# Fitting an antibody to a mycobacterial esterase

This site on an esterase from Mycobacteriaceae poses a problem of mixed chemistry. Across its short helices and loops, opposite charges sit side by side, and small hydroxyl groups and exposed backbone lie near nonpolar side chains. A binder has to repay the cost of stripping water from the polar groups while fitting the shape of the rest.

The target sequence: MVAVDGGGGYWHKRASGDDAGSMVLDELLPMLTDQGLDTSRVGFIGWSMGGYGALLLGARLGPARTAAICAVSPALWTSPGAAAPGAFDDAADYEANSVWGLPALGQIPVRIDCGNSDPFASATREFIAQLPNPPAGGFSPGGHDGGFWSQQLPAEISWLAPLLVRG

The starting antibody Fv: VH: EVQLVESGGGLVQPGGSLRLSCAASGFTFSSYTMHWVRQAPGKGLEWVARIWVKNGVTNYADSVKGRFTISADTSKNTAYLQMNSLRAEDTAVYYCARPDYDKNIPRLHYWGQGTLVTVSS VL: DIQMTQSPSSLSASVGDRVTITCRASQDIYSELAWYQQKPGKAPKLLIYSADKLESGVPSRFSGSGSGTDFTLTISSLQPEDFATYYCQQNFDAPWTFGQGTKVEIK

In silico complex, binder last:
Amino acid sequence: MVAVDGGGGYWHKRASGDDAGSMVLDELLPMLTDQGLDTSRVGFIGWSMGGYGALLLGARLGPARTAAICAVSPALWTSPGAAAPGAFDDAADYEANSVWGLPALGQIPVRIDCGNSDPFASATREFIAQLPNPPAGGFSPGGHDGGFWSQQLPAEISWLAPLLVRG
Amino acid sequence: EVQLVESGGGLVQPGGSLRLSCAASGFTFSSYTMHWVRQAPGKGLEWVARIWVKNGVTNYADSVKGRFTISADTSKNTAYLQMNSLRAEDTAVYYCARPDYDKNIPRLHYWGQGTLVTVSS
Amino acid sequence: DIQMTQSPSSLSASVGDRVTITCRASQDIYSELAWYQQKPGKAPKLLIYSADKLESGVPSRFSGSGSGTDFTLTISSLQPEDFATYYCQQNFDAPWTFGQGTKVEIK
């Protein structure tokens, strides 16, 4: 398991030149392979902004290499106008980096957990509704906070681990 | 300016078919869901169907499932409601509607003026 | 499906009155509730979303409250233009069901 800090760029290429998503796919995964780790099938897990990143990068890496995606309280916006300031450069940037309607998410095992009191709960319900297949996970009591994320983590790891193992 | 214009309503016999259109303008059509909501004369509002324009995922009310099909054509910025096996209880004004998401909370802010469908012998 | 029950079905009130309309969901919908106004021959107009948030351009005499299963629309000082039918709608889960409506008549 490798943890990555994506900074404030929301896991995609920005007008500033920042691109934590390409760093993961083009630099980190090859580096882990060179260190002897098996990166032929990869699982992604993250919360909040990292939950969005798990969906985006997992879909971009594709169903052949992405074994599973676990998005926890993902930071999702249903339109460019709904997005937090600084999440995207403009509407074109939002559309180019949207996780909404990505076909790969119908071909990869997806788990989504979100607290019922989370500010992203409404958008997360809309996201789940438009997925081609129902994801694992669900909604339970909690907010957008580390307590909820820590409480969910054992179940998320238990779900994720068998999907990373061949056979 | 967001505009929704329904058309295709009219008189049809029971068992017949009709296709409604909702011409959309003033927004990026593929970025939204499109909804149909109907209202029988003197009755309340009934949600009928929605489509995620980008990927074609749909939902239907039980009362129309299997008989109605919602679709979208991004080249024409138009949503459609194909209504088959029509019954008298399908008589209603049919509105198309689009959500507003500007506070990340979906809600049907934009409505057309409606098109009347009358199912009668 | 989530059933939405409004009360009362109709009411008569005078200009300046405080009017209260209630809506009950058949299950917990948290705050995923909207209120609409509809005048005869017109499309519905969104008033309130997320149970208590006022839509842009809607007069401040309209307010919403509640969470879970019980919700209220309040008109603090009824005006002649408020003669209409009011609907609640849940947007928690498809189908996005409406209440049956409350007709408000001005005396």
């Amino acid at each position: 398991m490798v943890a990555v800090d994506g900074g404030g760029g929301y896991w995609h290429k920005r007008a500033s030149g920042d691109d934590a998503g390409s760093m993961v796919l083009d630099e980190l995964l090859p580096m882990l392979t060179d260190q002897g780790l098996d990166t032929s099938r990869v699982g992604f897990i993250g919360w909040s902004m990292g939950g969005y990143g798990a969906l985006l990068l997992g879909a971009r890496l594709g169903p052949a290499r992405t074994a599973a995606i676990c998005a926890v309280s993902p930071a999702l916006w249903t339109s460019p106008g709904a997005a937090a300031p600084g999440a995207f450069d403009d509407a074109a940037d939002y559309e180019a980096n949207s996780v909404w309607g990505l076909p790969a998410l119908g071909q990869i095992p997806v788990r989504i957990d979100c607290g019922n009191s989370d500010p992203f709960a409404s958008a997360t319900r809309e996201f789940i509704a438009q997925l081609p297949n129902p994801p694992a996970g669900g909604f339970s009591p909690g907010g957008h906070d580390g307590g909820f994320w820590s409480q969910q983590l054992p179940a998320e790891i238990s779900w994720l681990a068998p999907l990373l193992v061949r056979g | 300016e967001v505009q929704l214009v329904e058309s295709g309503g009219g008189l049809v016999q029971p068992g017949g078919s009709l296709r409604l259109s909702c011409a959309a303008s003033g927004f990026t059509f593929s970025s939204y869901t499109m909804h149909w909501v109907r209202q029988a004369p003197g009755k309340g509002l009934e949600w009928v169907a929605r489509i995620w324009v980008k990927n074609g995922v749909t939902n239907y009310a039980d009362s129309v499932k299997g008989r109605f099909t919602i679709s979208a054509d991004t080249s024409k910025n138009t949503a459609y409601l194909q209504m088959n096996s029509l019954r008298a209880e399908d008589t209603a004004v049919y509105y198309c509607a689009r959500p507003d998401y500007d506070k990340n909370i979906p809600r049907l802010h934009y409505w057309g003026q409606g098109t009347l469908v009358t199912v009668s012998s | 499906d989530i059933q939405m029950t409004q009360s009362p079905s109709s009411l008569s009130a005078s200009v300046g009155d405080r009017v209260t309309i209630t809506c009950r969901a058949s299950q917990d919908i948290y705050s995923e509730l909207a209120w609409y106004q509809q005048k005869p021959g017109k499309a519905p107009k969104l008033l309130i979303y997320s149970a208590d948030k006022l839509e842009s351009g809607v007069p401040s005499r309209f307010s919403g409250s509640g969470s879970g299963t019980d919700f209220t629309l309040t008109i603090s000082s009824l005006q002649p233009e408020d003669f209409a039918t009011y609907y609640c709608q849940q947007n928690f889960d498809a189908p996005w069901t409406f209440g049956q409506g409350t007709k408000v008549e001005i005396k």

Every structure and binding outcome here comes from a computational prediction, and none from an experiment. H: and L: mark the antibody's heavy and light chains, each numbered sequentially, while residues without a prefix belong to the target. Each mutant is built on and compared with the working design, the best one so far.

## L:Phe92Glu

Problem: L:Phe92, in CDR-L3, rests against Arg125. What does replacing it with glutamate do to binding?

Solution: Predicted binding weakens. The glutamate forms a salt bridge with Arg125, but L:Tyr30 loses its hydrogen bond to Asn116. An exposed charge pair may be worth less here than a ring covering the arginine.

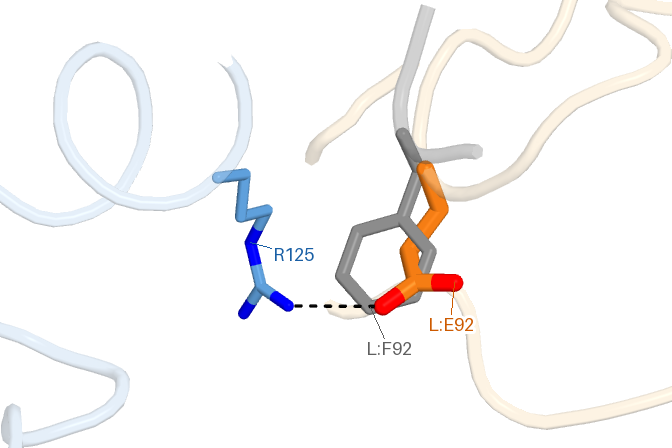
L:Phe92Glu beside Arg125, with the old side chain gray, the new one orange and target residues blue. Only one of the repeated predictions is pictured each time, with dashes for its possible hydrogen bonds; the text counts only contacts that most of the models share.

## H:Asn104Asp

Problem: H:Asn104, in CDR-H3, hydrogen-bonds to Thr78 and the backbone of Leu76 and Thr78, and nestles against Trp77 and Ala82. Does aspartate weaken binding?

Solution: Yes, predicted binding falls sharply, and no reliable docking emerges. Aspartate keeps the shape but cannot donate hydrogen bonds, so it probably presents a charge where backbone carbonyls need an amide.

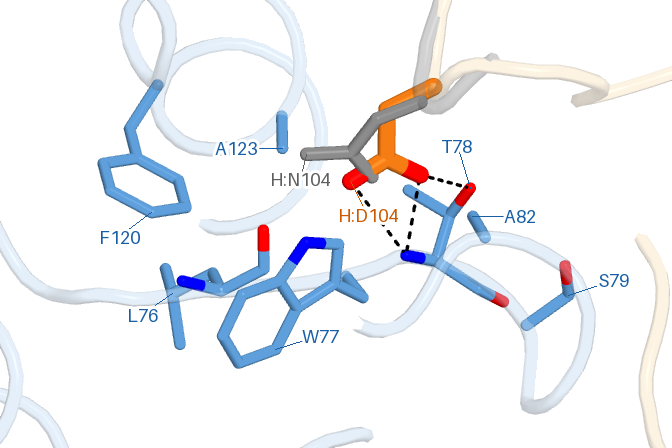
H:Asn104Asp with Leu76, Trp77, Thr78 and Ala82.

## H:Val57Tyr

Problem: H:Val57, in CDR-H2, lies against Gln130. Does tyrosine improve affinity?

Solution: No, predicted affinity drops steeply, leaving the antibody's placement uncertain. The ring may be too large for the space valine fills.

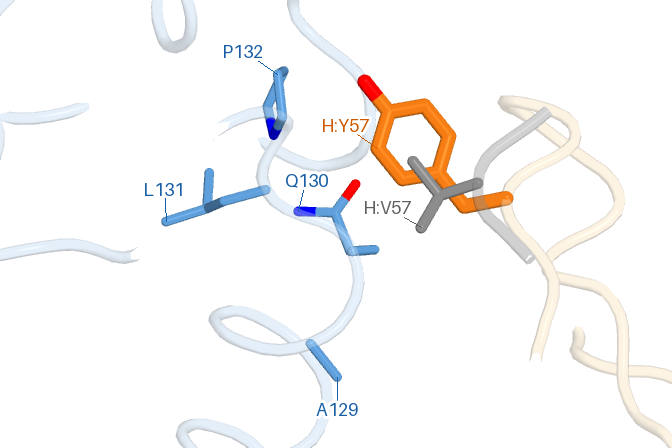
H:Val57Tyr near Ala129, Gln130, Leu131 and Pro132.

## L:Asn91Gln

Problem: L:Asn91, in CDR-L3, has no lasting contact with the target. Is it correct that glutamine outperforms it?

Solution: Correct, predicted binding improves, and this becomes the working design. The glutamine also stays clear of the target, but H:Tyr101 gains hydrogen bonds to Thr78 and Glu126, and H:Ile105 settles against Ser122. Meanwhile, H:Ser31 loses its hydrogen bond to Glu95, H:Arg50 its salt bridge with Glu126, and H:Tyr101 its packing against Ser79. The effect looks indirect, perhaps a repositioning of CDR-H3.

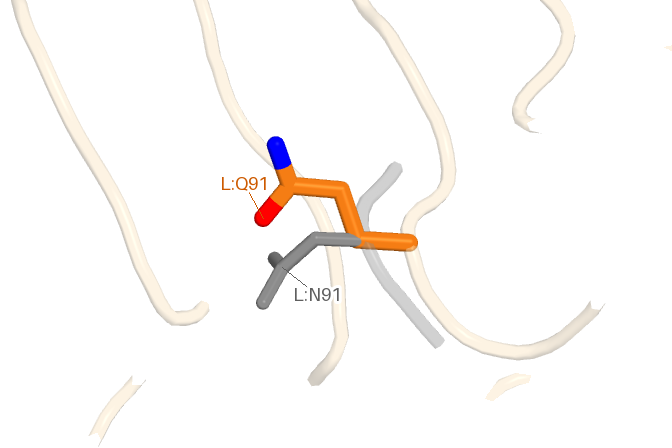
L:Asn91Gln, with no target residue near enough to draw.

## H:Asn104Arg

Problem: H:Asn104 hydrogen-bonds into the loop from Leu76 to Thr78. How does arginine affect binding?

Solution: Predicted binding becomes much weaker, with no dependable model of the complex. Arginine can donate hydrogen bonds, but it is long and charged. Together with the aspartate result, this suggests a niche suited to a small, neutral amide.

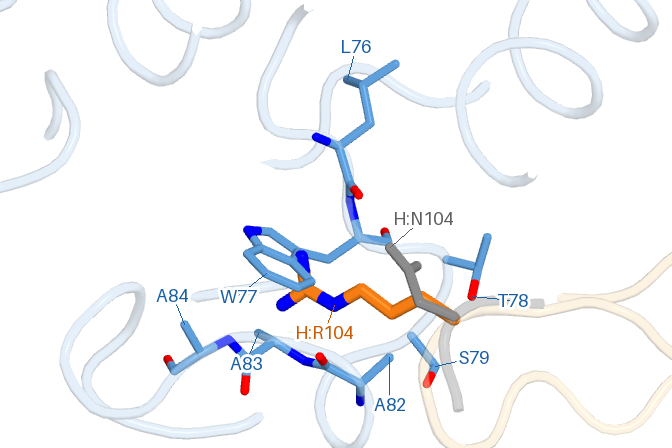
H:Asn104Arg, laid onto the working design's pose, with Leu76, Trp77, Thr78 and Ala82.

## H:Ser31Asn/H:Lys54Phe/L:Tyr30Ser

Problem: H:Ser31 grazes Glu95, H:Lys54 hydrogen-bonds to the Trp100 backbone, and L:Tyr30 lies against Asn116 and hydrogen-bonds to it. Do these replacements weaken binding?

Solution: Yes, greatly in the prediction, which finds no convincing binding arrangement. Phenylalanine cannot make the lysine's hydrogen bond and serine covers less than tyrosine, but no single replacement can be blamed.

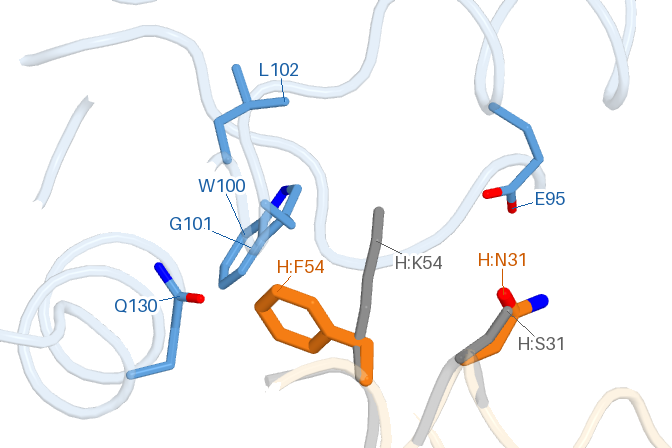
H:Lys54Phe and H:Ser31Asn, laid onto the working design's pose, near Glu95, Trp100 and Gly101.

## H:Thr33Ser

Problem: H:Thr33, in CDR-H1, only brushes Glu126. Does serine improve affinity?

Solution: Yes, predicted affinity rises, and the replacement is kept. Serine touches Glu126 just as lightly, so the contacts do not explain the gain.

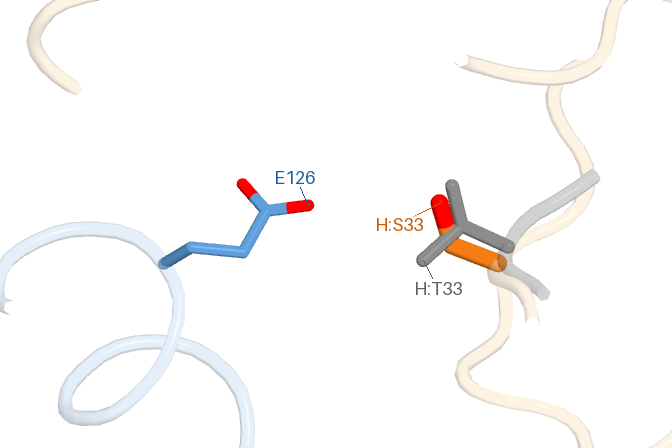
H:Thr33Ser beside Glu126.

## H:Ile105Asp/H:Arg107Ser

Problem: In CDR-H3, H:Ile105 leans on Ser122, while H:Arg107 makes no steady contact. Is it correct that this mutant outperforms the working design?

Solution: Correct, it is predicted to bind better, and both replacements carry forward. The aspartate only skims Thr78 and Ser122, and the serine makes no lasting contact. Elsewhere, H:Asp102 and the H:Tyr101 backbone gain hydrogen bonds to Ser79, and H:Arg50 gains one to the Ala129 backbone. H:Trp52 no longer packs against Glu126, nor H:Pro106 against Ser122. The pair may help by reseating the loop, though their shares are unknown.

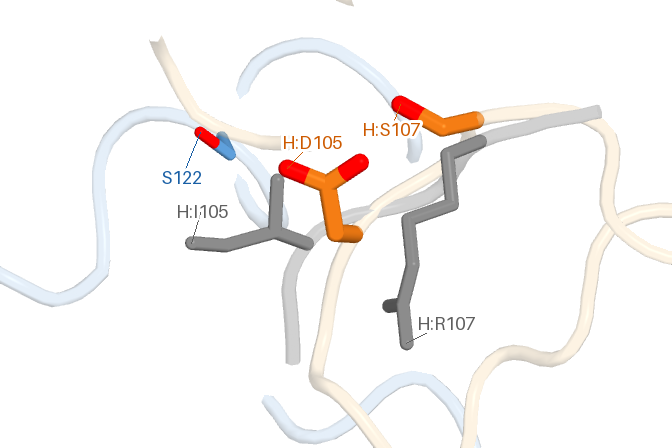
H:Ile105Asp and H:Arg107Ser near Ser122.

## H:Ser33Tyr/H:Asn55Ser

Problem: H:Ser33 just reaches Glu126. H:Asn55, in CDR-H2, touches Gly101 and hydrogen-bonds to Gln130 and its backbone. What do these replacements do to binding?

Solution: Predicted binding becomes far weaker. The tyrosine presses against Glu126, Ala129 and Gln130, hydrogen-bonding to the backbone of the latter two, while H:Ser55 keeps only the Gln130 backbone bond. H:Arg50 and L:Trp96 lose their hold on Ala129. The ring may displace its neighbours, or the serine may leave Gly101 uncovered. Either way, new contacts do not guarantee a better fit.

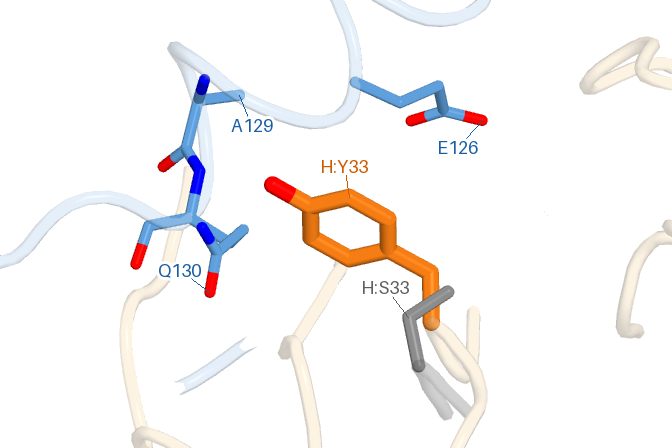
H:Ser33Tyr with Glu126, Ala129 and Gln130.

## H:Tyr32Asn/L:Glu32Asp

Problem: H:Tyr32 has no stable target contact. L:Glu32, in CDR-L1, hydrogen-bonds to Ser122 and lies against both it and Arg125. Does this pair weaken binding?

Solution: Yes, predicted binding declines. The aspartate forms a salt bridge with Arg125 but loses Ser122, while H:Asn32 makes no steady contact and the H:Asp102 backbone gains a hydrogen bond to Ser79. The shorter acid may be unable to span both partners, although the heavy-chain replacement could also contribute.

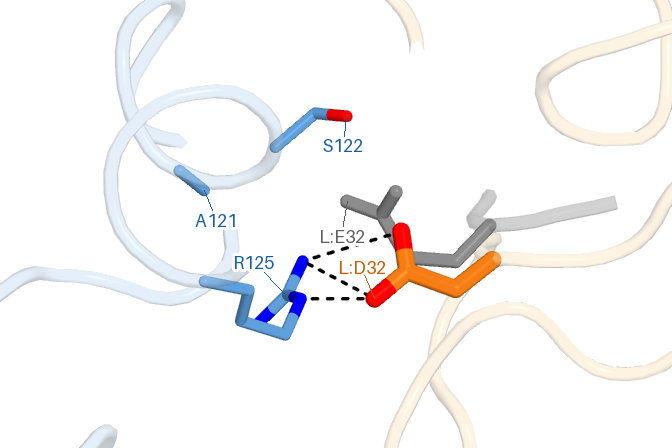
L:Glu32Asp near Ala121, Ser122 and Arg125.

## H:Trp52Tyr/H:Asn55Leu/L:Tyr30Phe

Problem: H:Trp52 rests against Trp100 and Gln130, H:Asn55 touches Gly101 and hydrogen-bonds to Gln130, and L:Tyr30 packs and hydrogen-bonds with Asn116. Do these replacements improve affinity?

Solution: Yes, predicted affinity improves, and all three join the working design. H:Tyr52 hydrogen-bonds to Glu126 and lies along Glu126, Ala129 and Gln130. H:Leu55 trades hydrogen bonds for a largely nonpolar patch of Gly101, Leu102, Pro103 and Pro132, and L:Phe30 keeps only the packing against Asn116. H:Arg50 and H:Lys54 lose their bonds to the target backbone, and L:Trp96 leaves Ala129. Better nonpolar coverage and the new Glu126 bond plausibly outweigh these losses, but the credit belongs to the set.

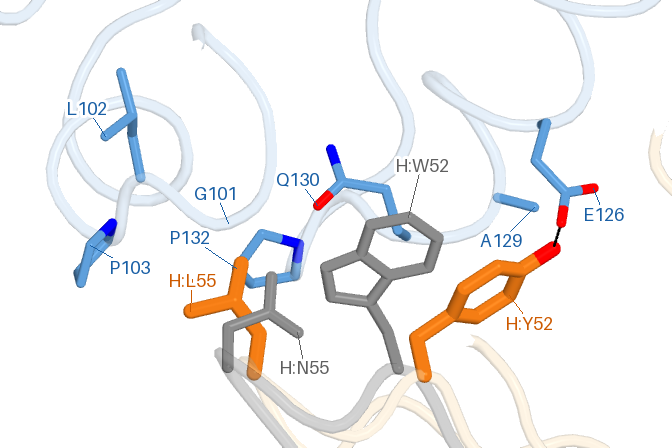
H:Asn55Leu and H:Trp52Tyr with Gly101, Leu102, Pro103, Glu126, Gln130 and Pro132.

## H:Asp102Ile

Problem: H:Asp102, in CDR-H3, hydrogen-bonds to Ser79 and sits against Gly81. Is it correct that isoleucine outperforms it?

Solution: Incorrect, it underperforms in the prediction. Isoleucine only grazes Ser79, Gly81 and Ala82, apparently giving up a hydrogen bond for little packing in return.

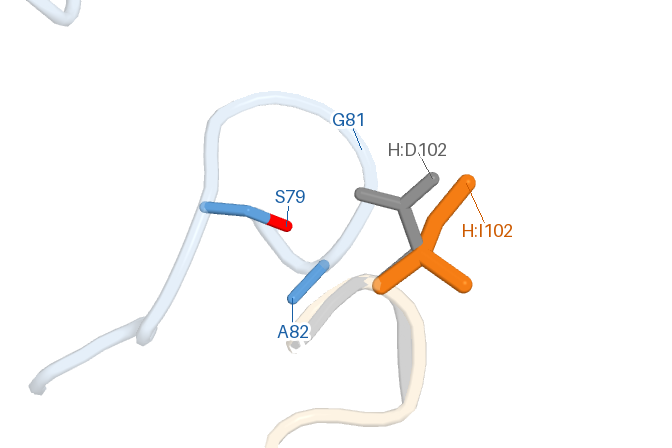
H:Asp102Ile near Ser79, Gly81 and Ala82.

## H:Arg50Leu/H:Tyr101Asn/L:Phe30Thr

Problem: H:Arg50 brushes Ala129, and L:Phe30 rests on Asn116. H:Tyr101 packs against Thr78 and Glu126, hydrogen-bonding to Glu126 and, through its own backbone, to Thr78 and Ser79. How do these replacements affect binding?

Solution: Predicted binding weakens drastically, and the antibody has no trustworthy placement. Asparagine is probably too short to bridge Thr78 and Glu126, though this mutant cannot separate the three effects.

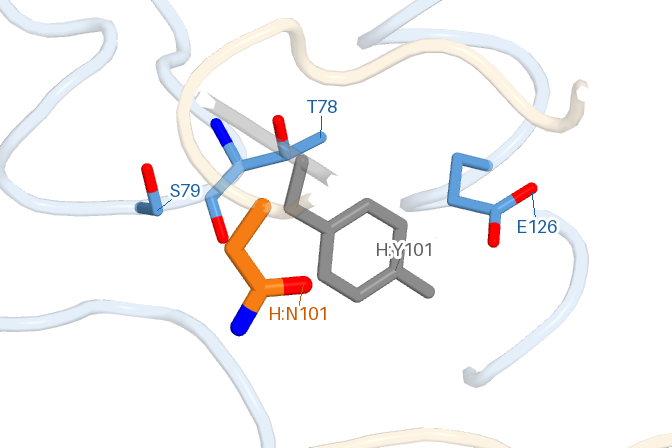
H:Tyr101Asn, laid onto the working design's pose, with Thr78, Ser79 and Glu126.

## H:Tyr52Ile/H:Tyr101Arg/L:Glu32Asp

Problem: Both tyrosines pack and hydrogen-bond with Glu126, while L:Glu32 hydrogen-bonds to Ser122 and forms a salt bridge with Arg125. Do these replacements weaken binding?

Solution: Yes, the predicted loss is large, with no credible docking. Arginine could in principle pair with Glu126, but removing both rings while shortening the light-chain acid probably disturbs too much of the fit.

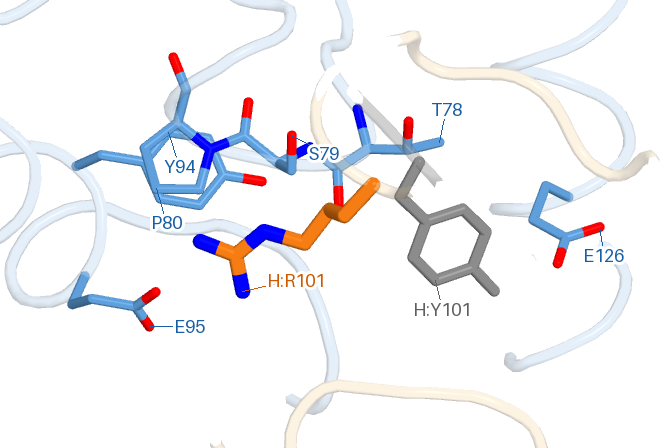
H:Tyr101Arg, laid onto the working design's pose, near Thr78, Ser79, Glu95 and Glu126.

## L:Phe30Thr

Problem: L:Phe30, in CDR-L1, lies against Asn116. Does threonine alone improve affinity?

Solution: No, predicted affinity is about the same, and phenylalanine stays. Threonine still packs against Asn116, so a ring seems unnecessary. The loss with H:Arg50Leu/H:Tyr101Asn/L:Phe30Thr therefore probably stems from one or both heavy-chain replacements.

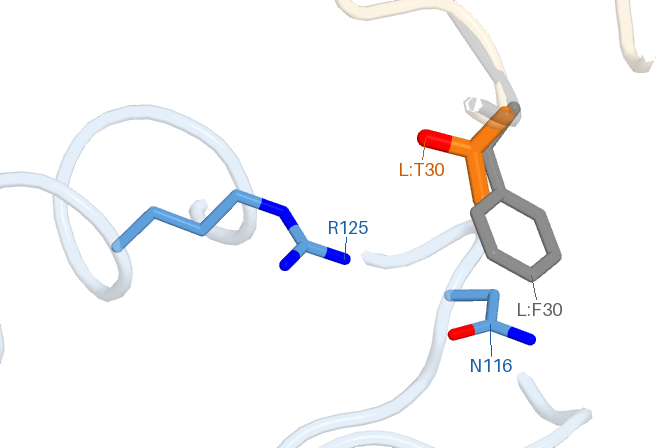
L:Phe30Thr near Asn116 and Arg125.

## The resulting design

The best design carries H:Thr33Ser/H:Trp52Tyr/H:Asn55Leu/H:Ile105Asp/H:Arg107Ser/L:Tyr30Phe/L:Asn91Gln. It is predicted to bind far better than the starting antibody, and its interface is modelled with confidence.

Its sequence: VH: EVQLVESGGGLVQPGGSLRLSCAASGFTFSSYSMHWVRQAPGKGLEWVARIYVKLGVTNYADSVKGRFTISADTSKNTAYLQMNSLRAEDTAVYYCARPDYDKNDPSLHYWGQGTLVTVSS VL: DIQMTQSPSSLSASVGDRVTITCRASQDIFSELAWYQQKPGKAPKLLIYSADKLESGVPSRFSGSGSGTDFTLTISSLQPEDFATYYCQQQFDAPWTFGQGTKVEIK

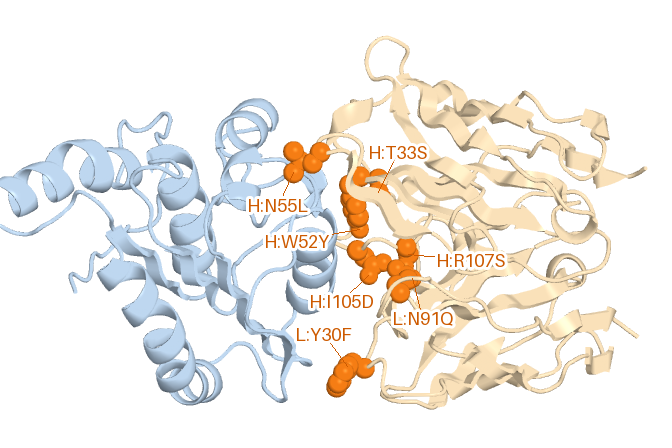
The final complex, with the target pale blue, the binder pale orange and side chains that differ from the start as orange spheres.

## What this target wants

Along the stretch from Leu76 to Ala82, the predictions favor precise polar contacts: a small, neutral amide at H:104 and a hydrogen-bond acceptor such as aspartate at H:102. Around Glu126 they favor tyrosines at H:52 and H:101, which combine packing with hydrogen bonding, alongside H:Pro106. The support for these tyrosines comes from combined replacements, as does that for leucine at H:55, over Leu102, Pro103 and Pro132.

Compact valine suits H:57, beside Gln130. Arg125 appears best served by phenylalanine at L:92 and by glutamate at L:32, which also reaches Ser122, while L:30 accepts phenylalanine or threonine. Positions with little direct contact matter too, with glutamine favored at L:91, serine at H:33, and the pairing of H:Asp105 with H:Ser107.

The predictions argue against either charge at H:104, a nonpolar side chain at H:102, and a bulky ring at H:57 or possibly H:33. They also discourage giving up packing just to gain a salt bridge with Arg125.